A leucine on one of the target's strands lies in the middle of this binding site, offering a hydrophobic foothold among polar and charged neighbors. The target is a transposase IS200-like domain-containing protein from Bacillaceae, possibly a single domain of it, and the binder is a nanobody. All structures and effects on binding described here are computed, and none has been tested experimentally.

Target sequence: MSWRDDYKNQNYRSRRVLQIVNDHGDEMEIETISIKDHWHVIITICQEKHPFSEYLAEGIDHKSEKAAARKALKKLYQKAYPNQ

Starting nanobody: QVQLVESGGRLVQTGGSLRLSCAASGDTSNVQAAGWFRQAPGKEREFVAAIILFLDETYYADSVAGRFTISRDNAKNTVALQMNSLKPEDTAIYYCAAKEWNSRTRDYDYWGQGTQVTVSS

The two are predicted to dock like this:
Amino acid sequence: MSWRDDYKNQNYRSRRVLQIVNDHGDEMEIETISIKDHWHVIITICQEKHPFSEYLAEGIDHKSEKAAARKALKKLYQKAYPNQ
Amino acid sequence: QVQLVESGGRLVQTGGSLRLSCAASGDTSNVQAAGWFRQAPGKEREFVAAIILFLDETYYADSVAGRFTISRDNAKNTVALQMNSLKPEDTAIYYCAAKEWNSRTRDYDYWGQGTQVTVSS
């Protein structure tokens, strides 16, 4: 809960966003946030075809933006594309 | 500003291989994704491949998956597209594109001039 307060109040060292179309043709937004003692990554998929579902996953790592992002991406793909 | 220059496009036979290269210059410090797109005569530009640089995650259009490989050079500022098992339908102008962190658009921010790839039957 404290990280959400820090995020809302902009109490973070950095925040960056990348938007890209993934290998399923769906728009994916990667938000990476450096907070006091960890990296927090939030990734969203918005499906461009019926049923137009949205999925979100988060990843945390105390040392590595890359590691936090990979954790979030793995969880996200399991939610969005479970039969793959 | 970032400038992108593609190279390596040429005429090849069906079944052949070709490697394209994309060189970036200027201030690349905020570039985080690179991609390849292609456009055949009379068709709309279509996605081919992309890489998210800090993750080394790659994405491919279904039409090229398993045949094409996007990669980046360890020397950085270059991105490559290895194209194997080429088919006549791969004939197109291939464009390199780059996208920055915090870009305000969904499209890529910088585009090269393109390099022609022609695959003879």

Residues are numbered sequentially along each chain, not by an antibody scheme. The leucine is target Leu18, and all three binding loops reach it. From CDR1, Gln32 and Ala33 rest against it. In CDR3, Lys99, Trp101 and Asn102 follow its strand, while Arg106 pairs with target Glu27. CDR2 spans the strands and a neighboring helix, where Phe54 and Leu55 meet target Lys66 and Ala69. Each design makes one substitution in the running best, initially this starting nanobody.

Given Trp101Tyr in CDR3, the model would expect greatly diminished binding. Tryptophan lies across target Arg16, Val17, Leu18 and Thr32, whereas tyrosine keeps only Arg16. Both are aromatic, but a single ring seems too small to cover the surface spanned by the indole.

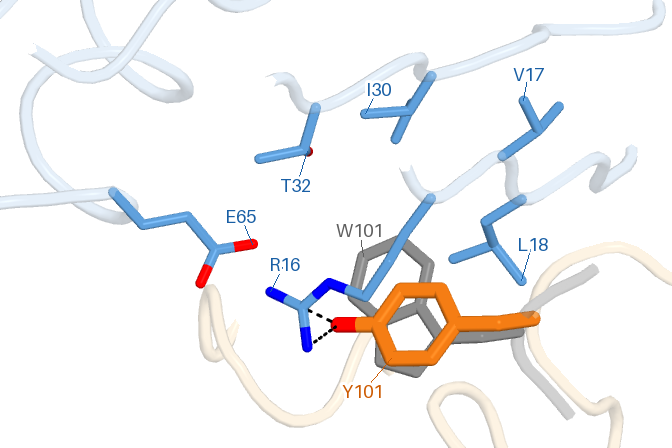
Trp101Tyr, with the old side chain in gray, the new one in orange, and target residues including Arg16, Leu18 and Thr32 in blue. Each close-up shows one of several predicted models, with close polar atoms joined by dashes; the discussion ignores those that don't recur across predictions.

The predicted affinity conferred by Asn102Tyr, next along the loop, falls far below that of the running best. Asparagine hydrogen-bonds to the backbone of target Val17 through both its main chain and its side chain. Tyrosine loses the side-chain bond, instead bonding to the backbone of target Arg15 and leaning on Arg15 and Arg16. These additions apparently cannot replace a short, well-placed amide.

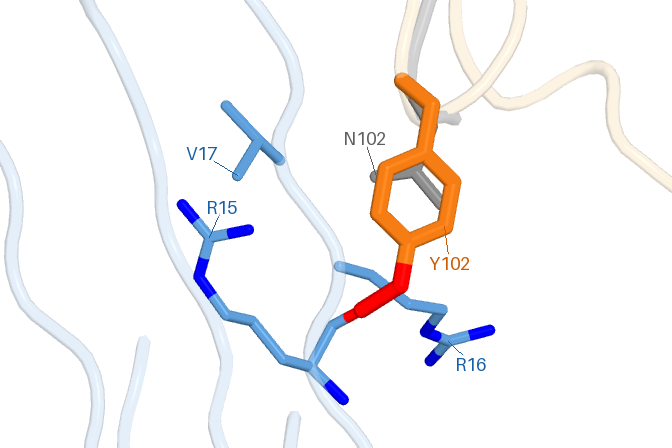
Asn102Tyr beside target Arg15, Arg16 and Val17.

For Asn102Gly, the prediction is weakened binding relative to the running best. The main-chain bond to target Val17 survives, but glycine has no side chain to reinforce it, and binder Gln32 loses contact with target Leu18. Added flexibility may also make the loop costlier to order.

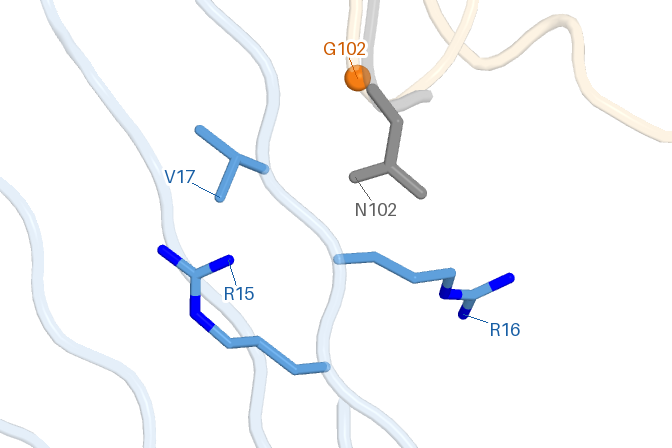
Asn102Gly with target Arg15, Arg16 and Val17.

Given Phe54Trp in CDR2, binding is expected to diminish. The larger ring retains target Thr32, Glu65 and Ala69 but loses Lys66, whose salt bridge to binder Asp56 also disappears. Extra bulk may disturb how the loop sits against the helix.

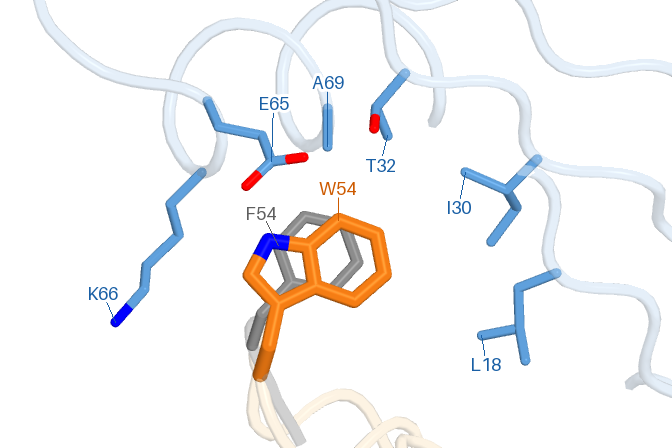
Phe54Trp among target Thr32, Glu65, Lys66 and Ala69.

The modeled affinity with Leu55Val trails that of the running best. Leucine touches target Lys66 and Ala69, and its backbone hydrogen-bonds to Arg70; valine keeps only Ala69. Contacts elsewhere are both gained and lost, but the shorter, beta-branched side chain probably lacks the reach needed along this helix.

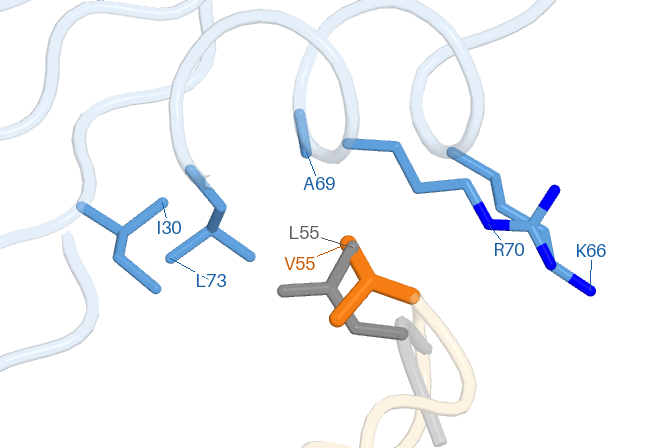
Leu55Val facing target Lys66, Ala69 and Arg70.

For Phe54Pro, the computed result is severely weakened binding. Phenylalanine sits between target Thr32 and the helix, but with proline the complex cannot be placed reliably, leaving no new contacts to interpret. Proline restricts the backbone and removes an amide hydrogen, so it may distort CDR2.

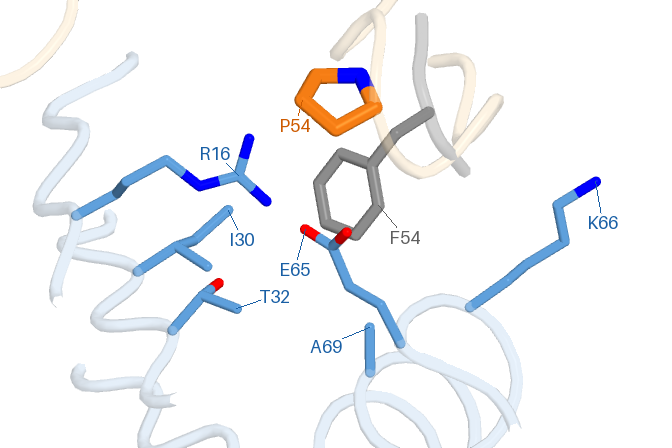
Phe54Pro with target Thr32, Glu65 and Ala69.

Given Trp101Arg, the model would expect much poorer binding. Again, no dependable bound arrangement emerges. Arginine is long, but flexible and charged, making it a doubtful replacement for a broad ring over target Leu18, particularly beside the positive charge of target Arg16.

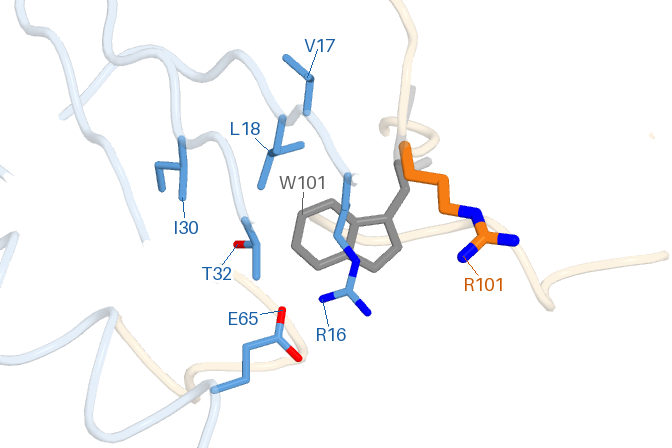
Trp101Arg with target Arg16, Val17, Leu18 and Thr32.

The affinity predicted for Asn102Arg lags far behind that of the running best. Only the main-chain bond to target Val17 remains, and binder Gln32 leaves target Leu18. Glycine loses the same contacts at a smaller cost, so arginine's bulk, or its charge near target Arg15 and Arg16, may add a penalty.

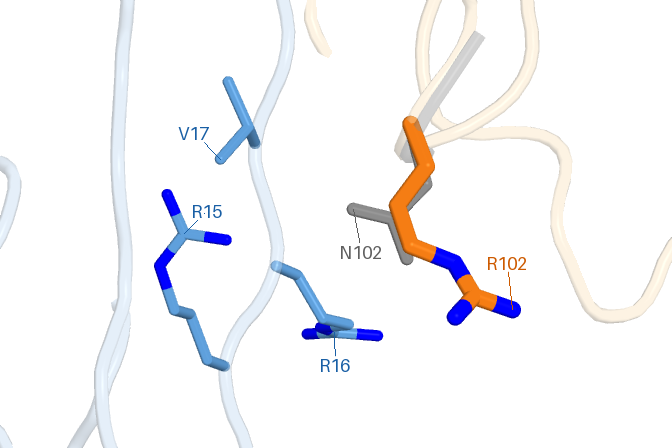
Asn102Arg next to target Arg15, Arg16 and Val17.

For Arg106Tyr in CDR3, the prediction is improved binding relative to the running best. Arginine engages only target Glu27, forming a salt bridge. Tyrosine gives up that charge pair but lies against target Gln19, Ile20, Val21, Glu27 and Met28, while binder Lys99 and Thr105 gain hydrogen bonds to Gln19. Covering this partly hydrophobic patch seems worth more than a salt bridge that must compete with water. Tyr106 is carried forward.

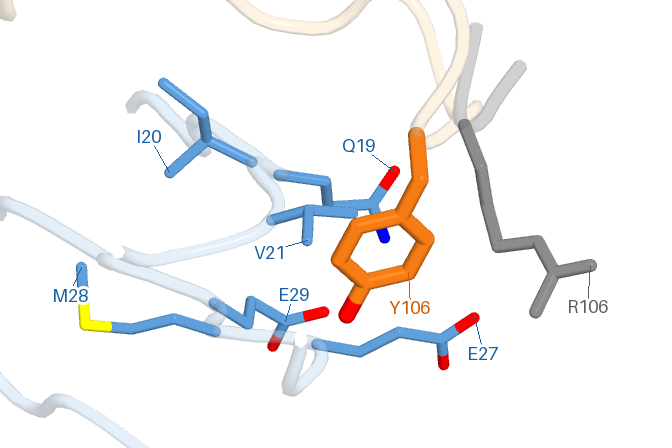
Arg106Tyr against target Gln19, Ile20, Val21, Glu27 and Met28.

Given Tyr59Leu in CDR2 of this new running best, the model would expect diminished binding. Tyrosine touches target Asp23 and Met28, while leucine touches Asn22 and Asp23. Binder Ile52, Phe54 and Leu55 also lose contacts, suggesting that the ring helps seat the whole loop.

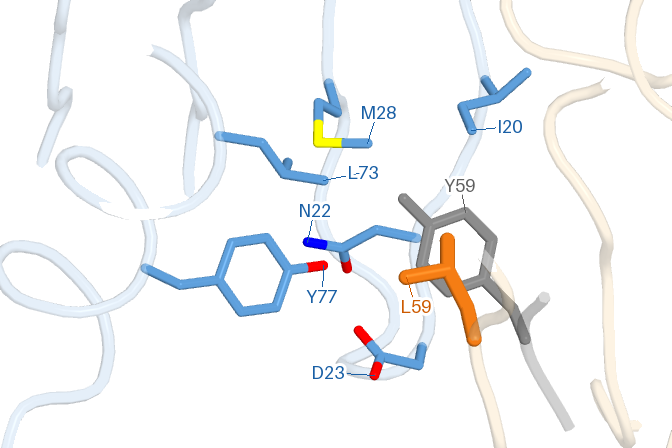
Tyr59Leu near target Asn22, Asp23 and Met28.

The computed affinity with Leu55Trp is far lower than that of the running best. Leucine now nestles against target Lys66, Ala69 and Arg70, whereas tryptophan yields no trustworthy model of the complex. Taken with the valine result, this suggests a space closely matched to leucine's size.

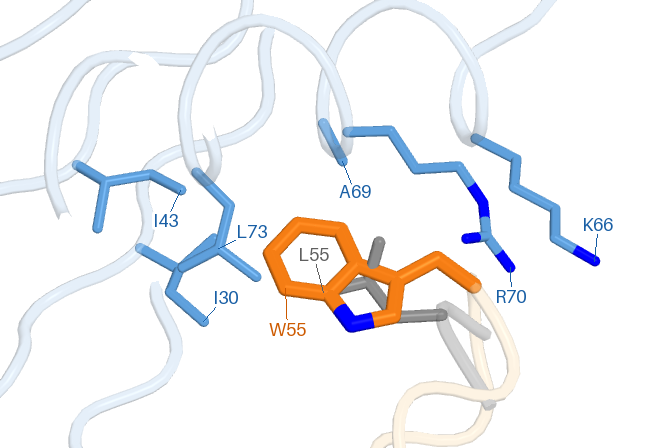
Leu55Trp with target Lys66, Ala69, Arg70 and Leu73.

For Tyr106Asn, binding is predicted to weaken. Asparagine touches and hydrogen-bonds to target Glu27 but abandons the rest of tyrosine's patch, and binder Thr105 loses its bond to target Gln19. As with the original arginine, a polar link to Glu27 appears less valuable than broad coverage.

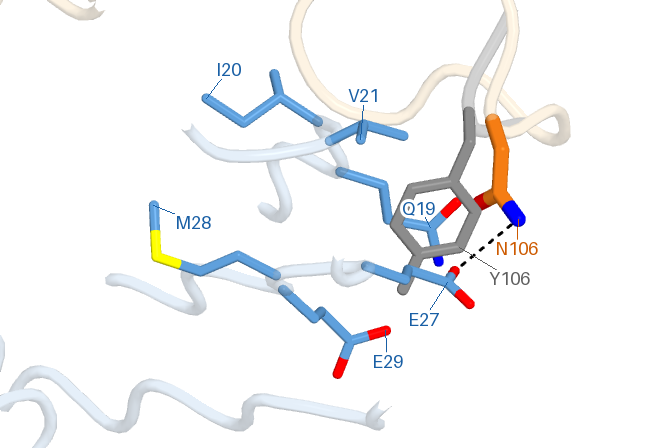
Tyr106Asn beside target Gln19, Ile20, Glu27 and Met28.

Given Arg104Asn in CDR3, the model would expect essentially unaltered binding. Either side chain only grazes target Gln19, so shortening it and removing its charge probably changes little at the interface. The running best keeps Arg104.

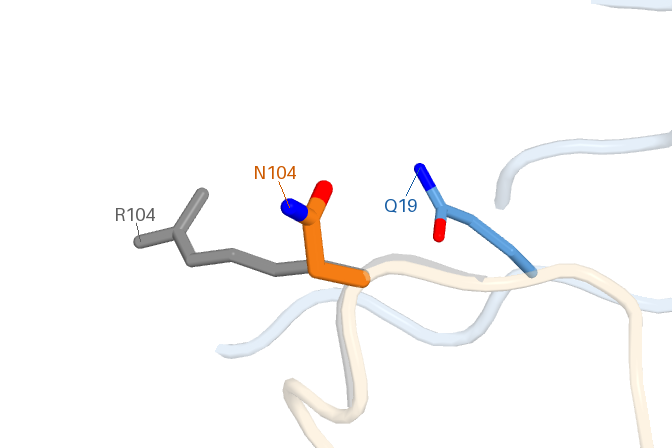
Arg104Asn near target Gln19.

The expected affinity conferred by Thr105Lys trails that of the running best. The backbone hydrogen bond to target Gln19 persists, so this position's own contacts do not explain the drop. The cost may be indirect, since binder Phe54 loses target Lys66 and binder Tyr106 loses target Val21.

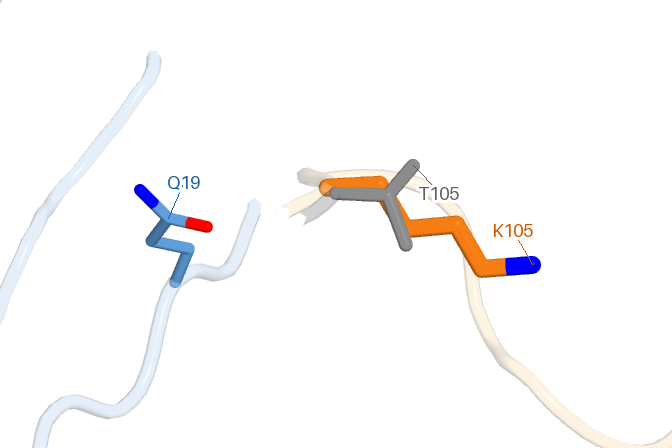
Thr105Lys beside target Gln19.

For Arg104Lys, predicted binding is about the same as for the running best. Lysine preserves the charge and, like arginine, hardly reaches target Gln19. This position seems to contribute little, and the substitution is not kept.

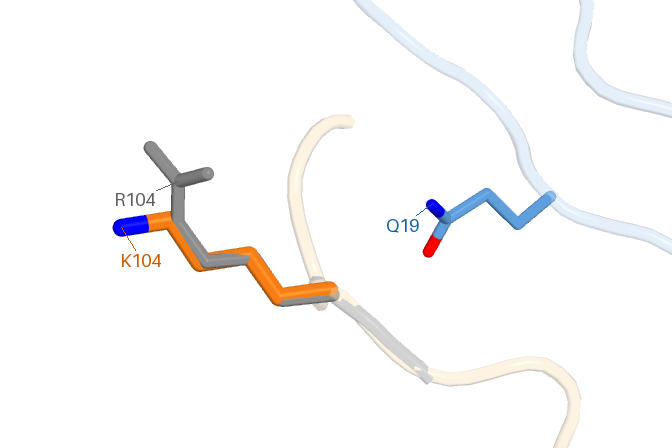
Arg104Lys with target Gln19.

Given Tyr59Arg, the model would expect reduced binding. Arginine keeps target Asp23 but exchanges Met28 for Tyr77, and binder Ile52 loses its hold on target Leu18 and Ile20. No salt bridge to Asp23 appears, a reminder that nearby opposite charges need not pair. The aromatic ring again seems the better support for CDR2.

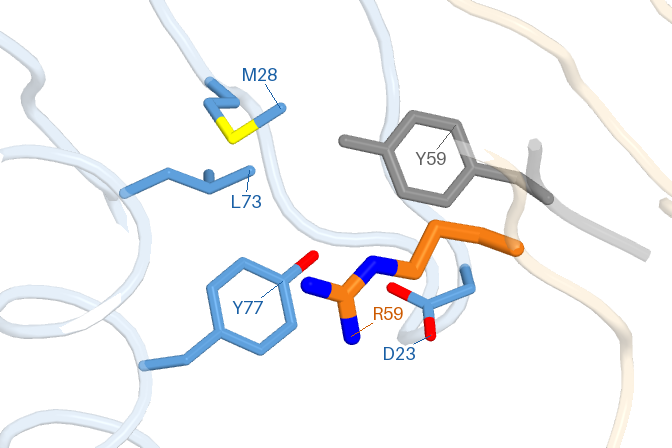
Tyr59Arg among target Asp23, Met28 and Tyr77.

The predicted affinity conferred by Glu57Met in CDR2 exceeds that of the running best. Glutamate forms a salt bridge with target Arg70 and touches Leu73; methionine keeps only the latter contact. Binder Tyr59 gains a hydrogen bond to the backbone of target Val21, although it loses target Met28 amid other shifts in packing. A nonpolar side chain may be easier to bury between target Leu73 and the acidic Asp23. Met57 joins Tyr106 in the running best.

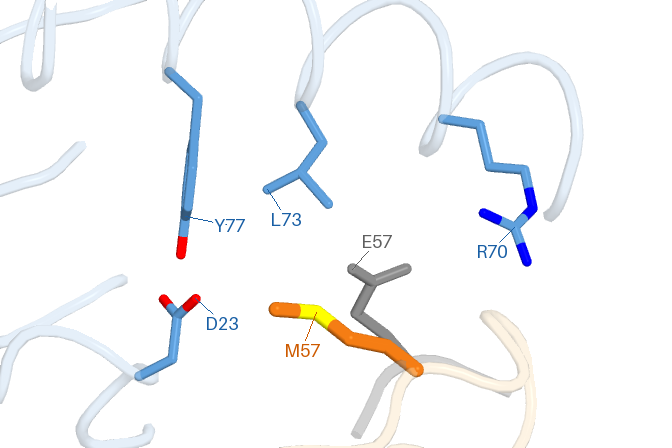
Glu57Met with target Asp23, Arg70, Leu73 and Tyr77.

For Phe54Val, the prediction is stronger binding relative to the running best. Phenylalanine touches target Thr32, Glu65 and Ala69, while valine retains just Glu65. However, binder Leu55 now reaches target Ile30 and Leu73, and binder Met57 moves from Leu73 to target Asp23. The smaller residue may let its neighbor settle onto hydrophobic surface, outweighing a lost salt bridge between binder Asp56 and target Lys66. Val54 is carried forward.

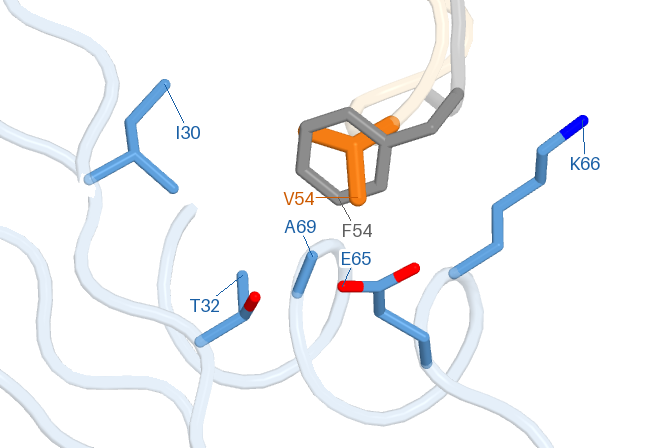
Phe54Val near target Ile30, Thr32, Glu65 and Ala69.

Given Val54Trp, the model would expect diminished binding. Tryptophan adds target Ile30, Thr32 and Ala69 to valine's Glu65 contact, and the salt bridge from binder Asp56 returns. Yet binder Leu55 loses target Ile30 and Leu73, and binder Gln32 loses target Leu18. A large side chain here appears to gain contacts at the expense of others, and Val54 stays.

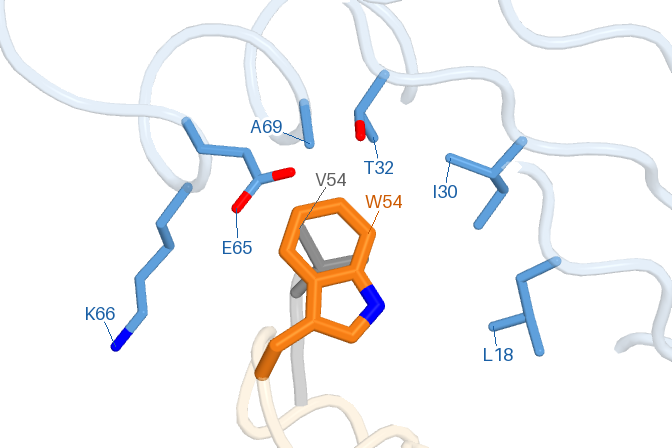
Val54Trp among target Leu18, Ile30, Thr32, Glu65 and Ala69.

The best design overall combines Phe54Val, Glu57Met and Arg106Tyr. Its interface is modeled with confidence, and it is predicted to bind far better than the starting nanobody.

Final sequence: QVQLVESGGRLVQTGGSLRLSCAASGDTSNVQAAGWFRQAPGKEREFVAAIILVLDMTYYADSVAGRFTISRDNAKNTVALQMNSLKPEDTAIYYCAAKEWNSRTYDYDYWGQGTQVTVSS

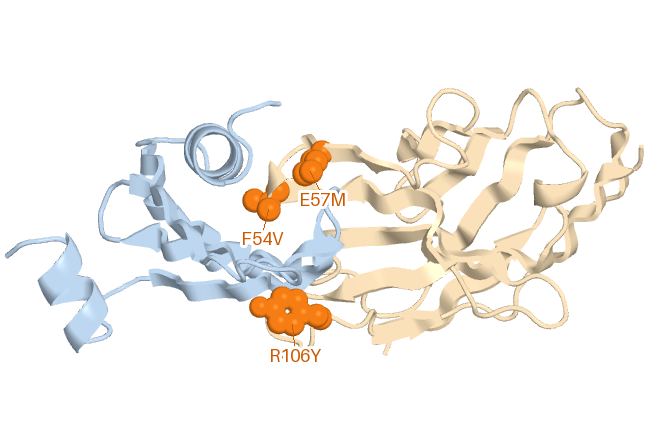
The final complex, with the target in pale blue, the binder in pale orange, and the side chains of Val54, Met57 and Tyr106 as orange spheres.

Along the target's strands, the predictions favor a CDR3 that combines broad rings with precise hydrogen bonds. Binder position 101 calls for tryptophan over target Leu18 and its neighbors, 102 for asparagine bonded to the backbone of target Val17, and 106 for tyrosine across target Gln19, Ile20, Glu27 and Met28. Threonine is preferred to lysine at 105, while 104 tolerates both polar replacements tried.

On the helix side, they favor a compact valine at binder position 54, leucine at 55 against target Ile30, Ala69 and Leu73, nonpolar methionine at 57, and tyrosine at 59 beside target Val21 to Asp23. They argue against replacing Trp101 or Asn102, putting tryptophan or proline at 54, resizing Leu55, or removing the ring at 59 or 106. Salt bridges need not be preserved for their own sake: each retained substitution gives one up, and predicted binding still improves.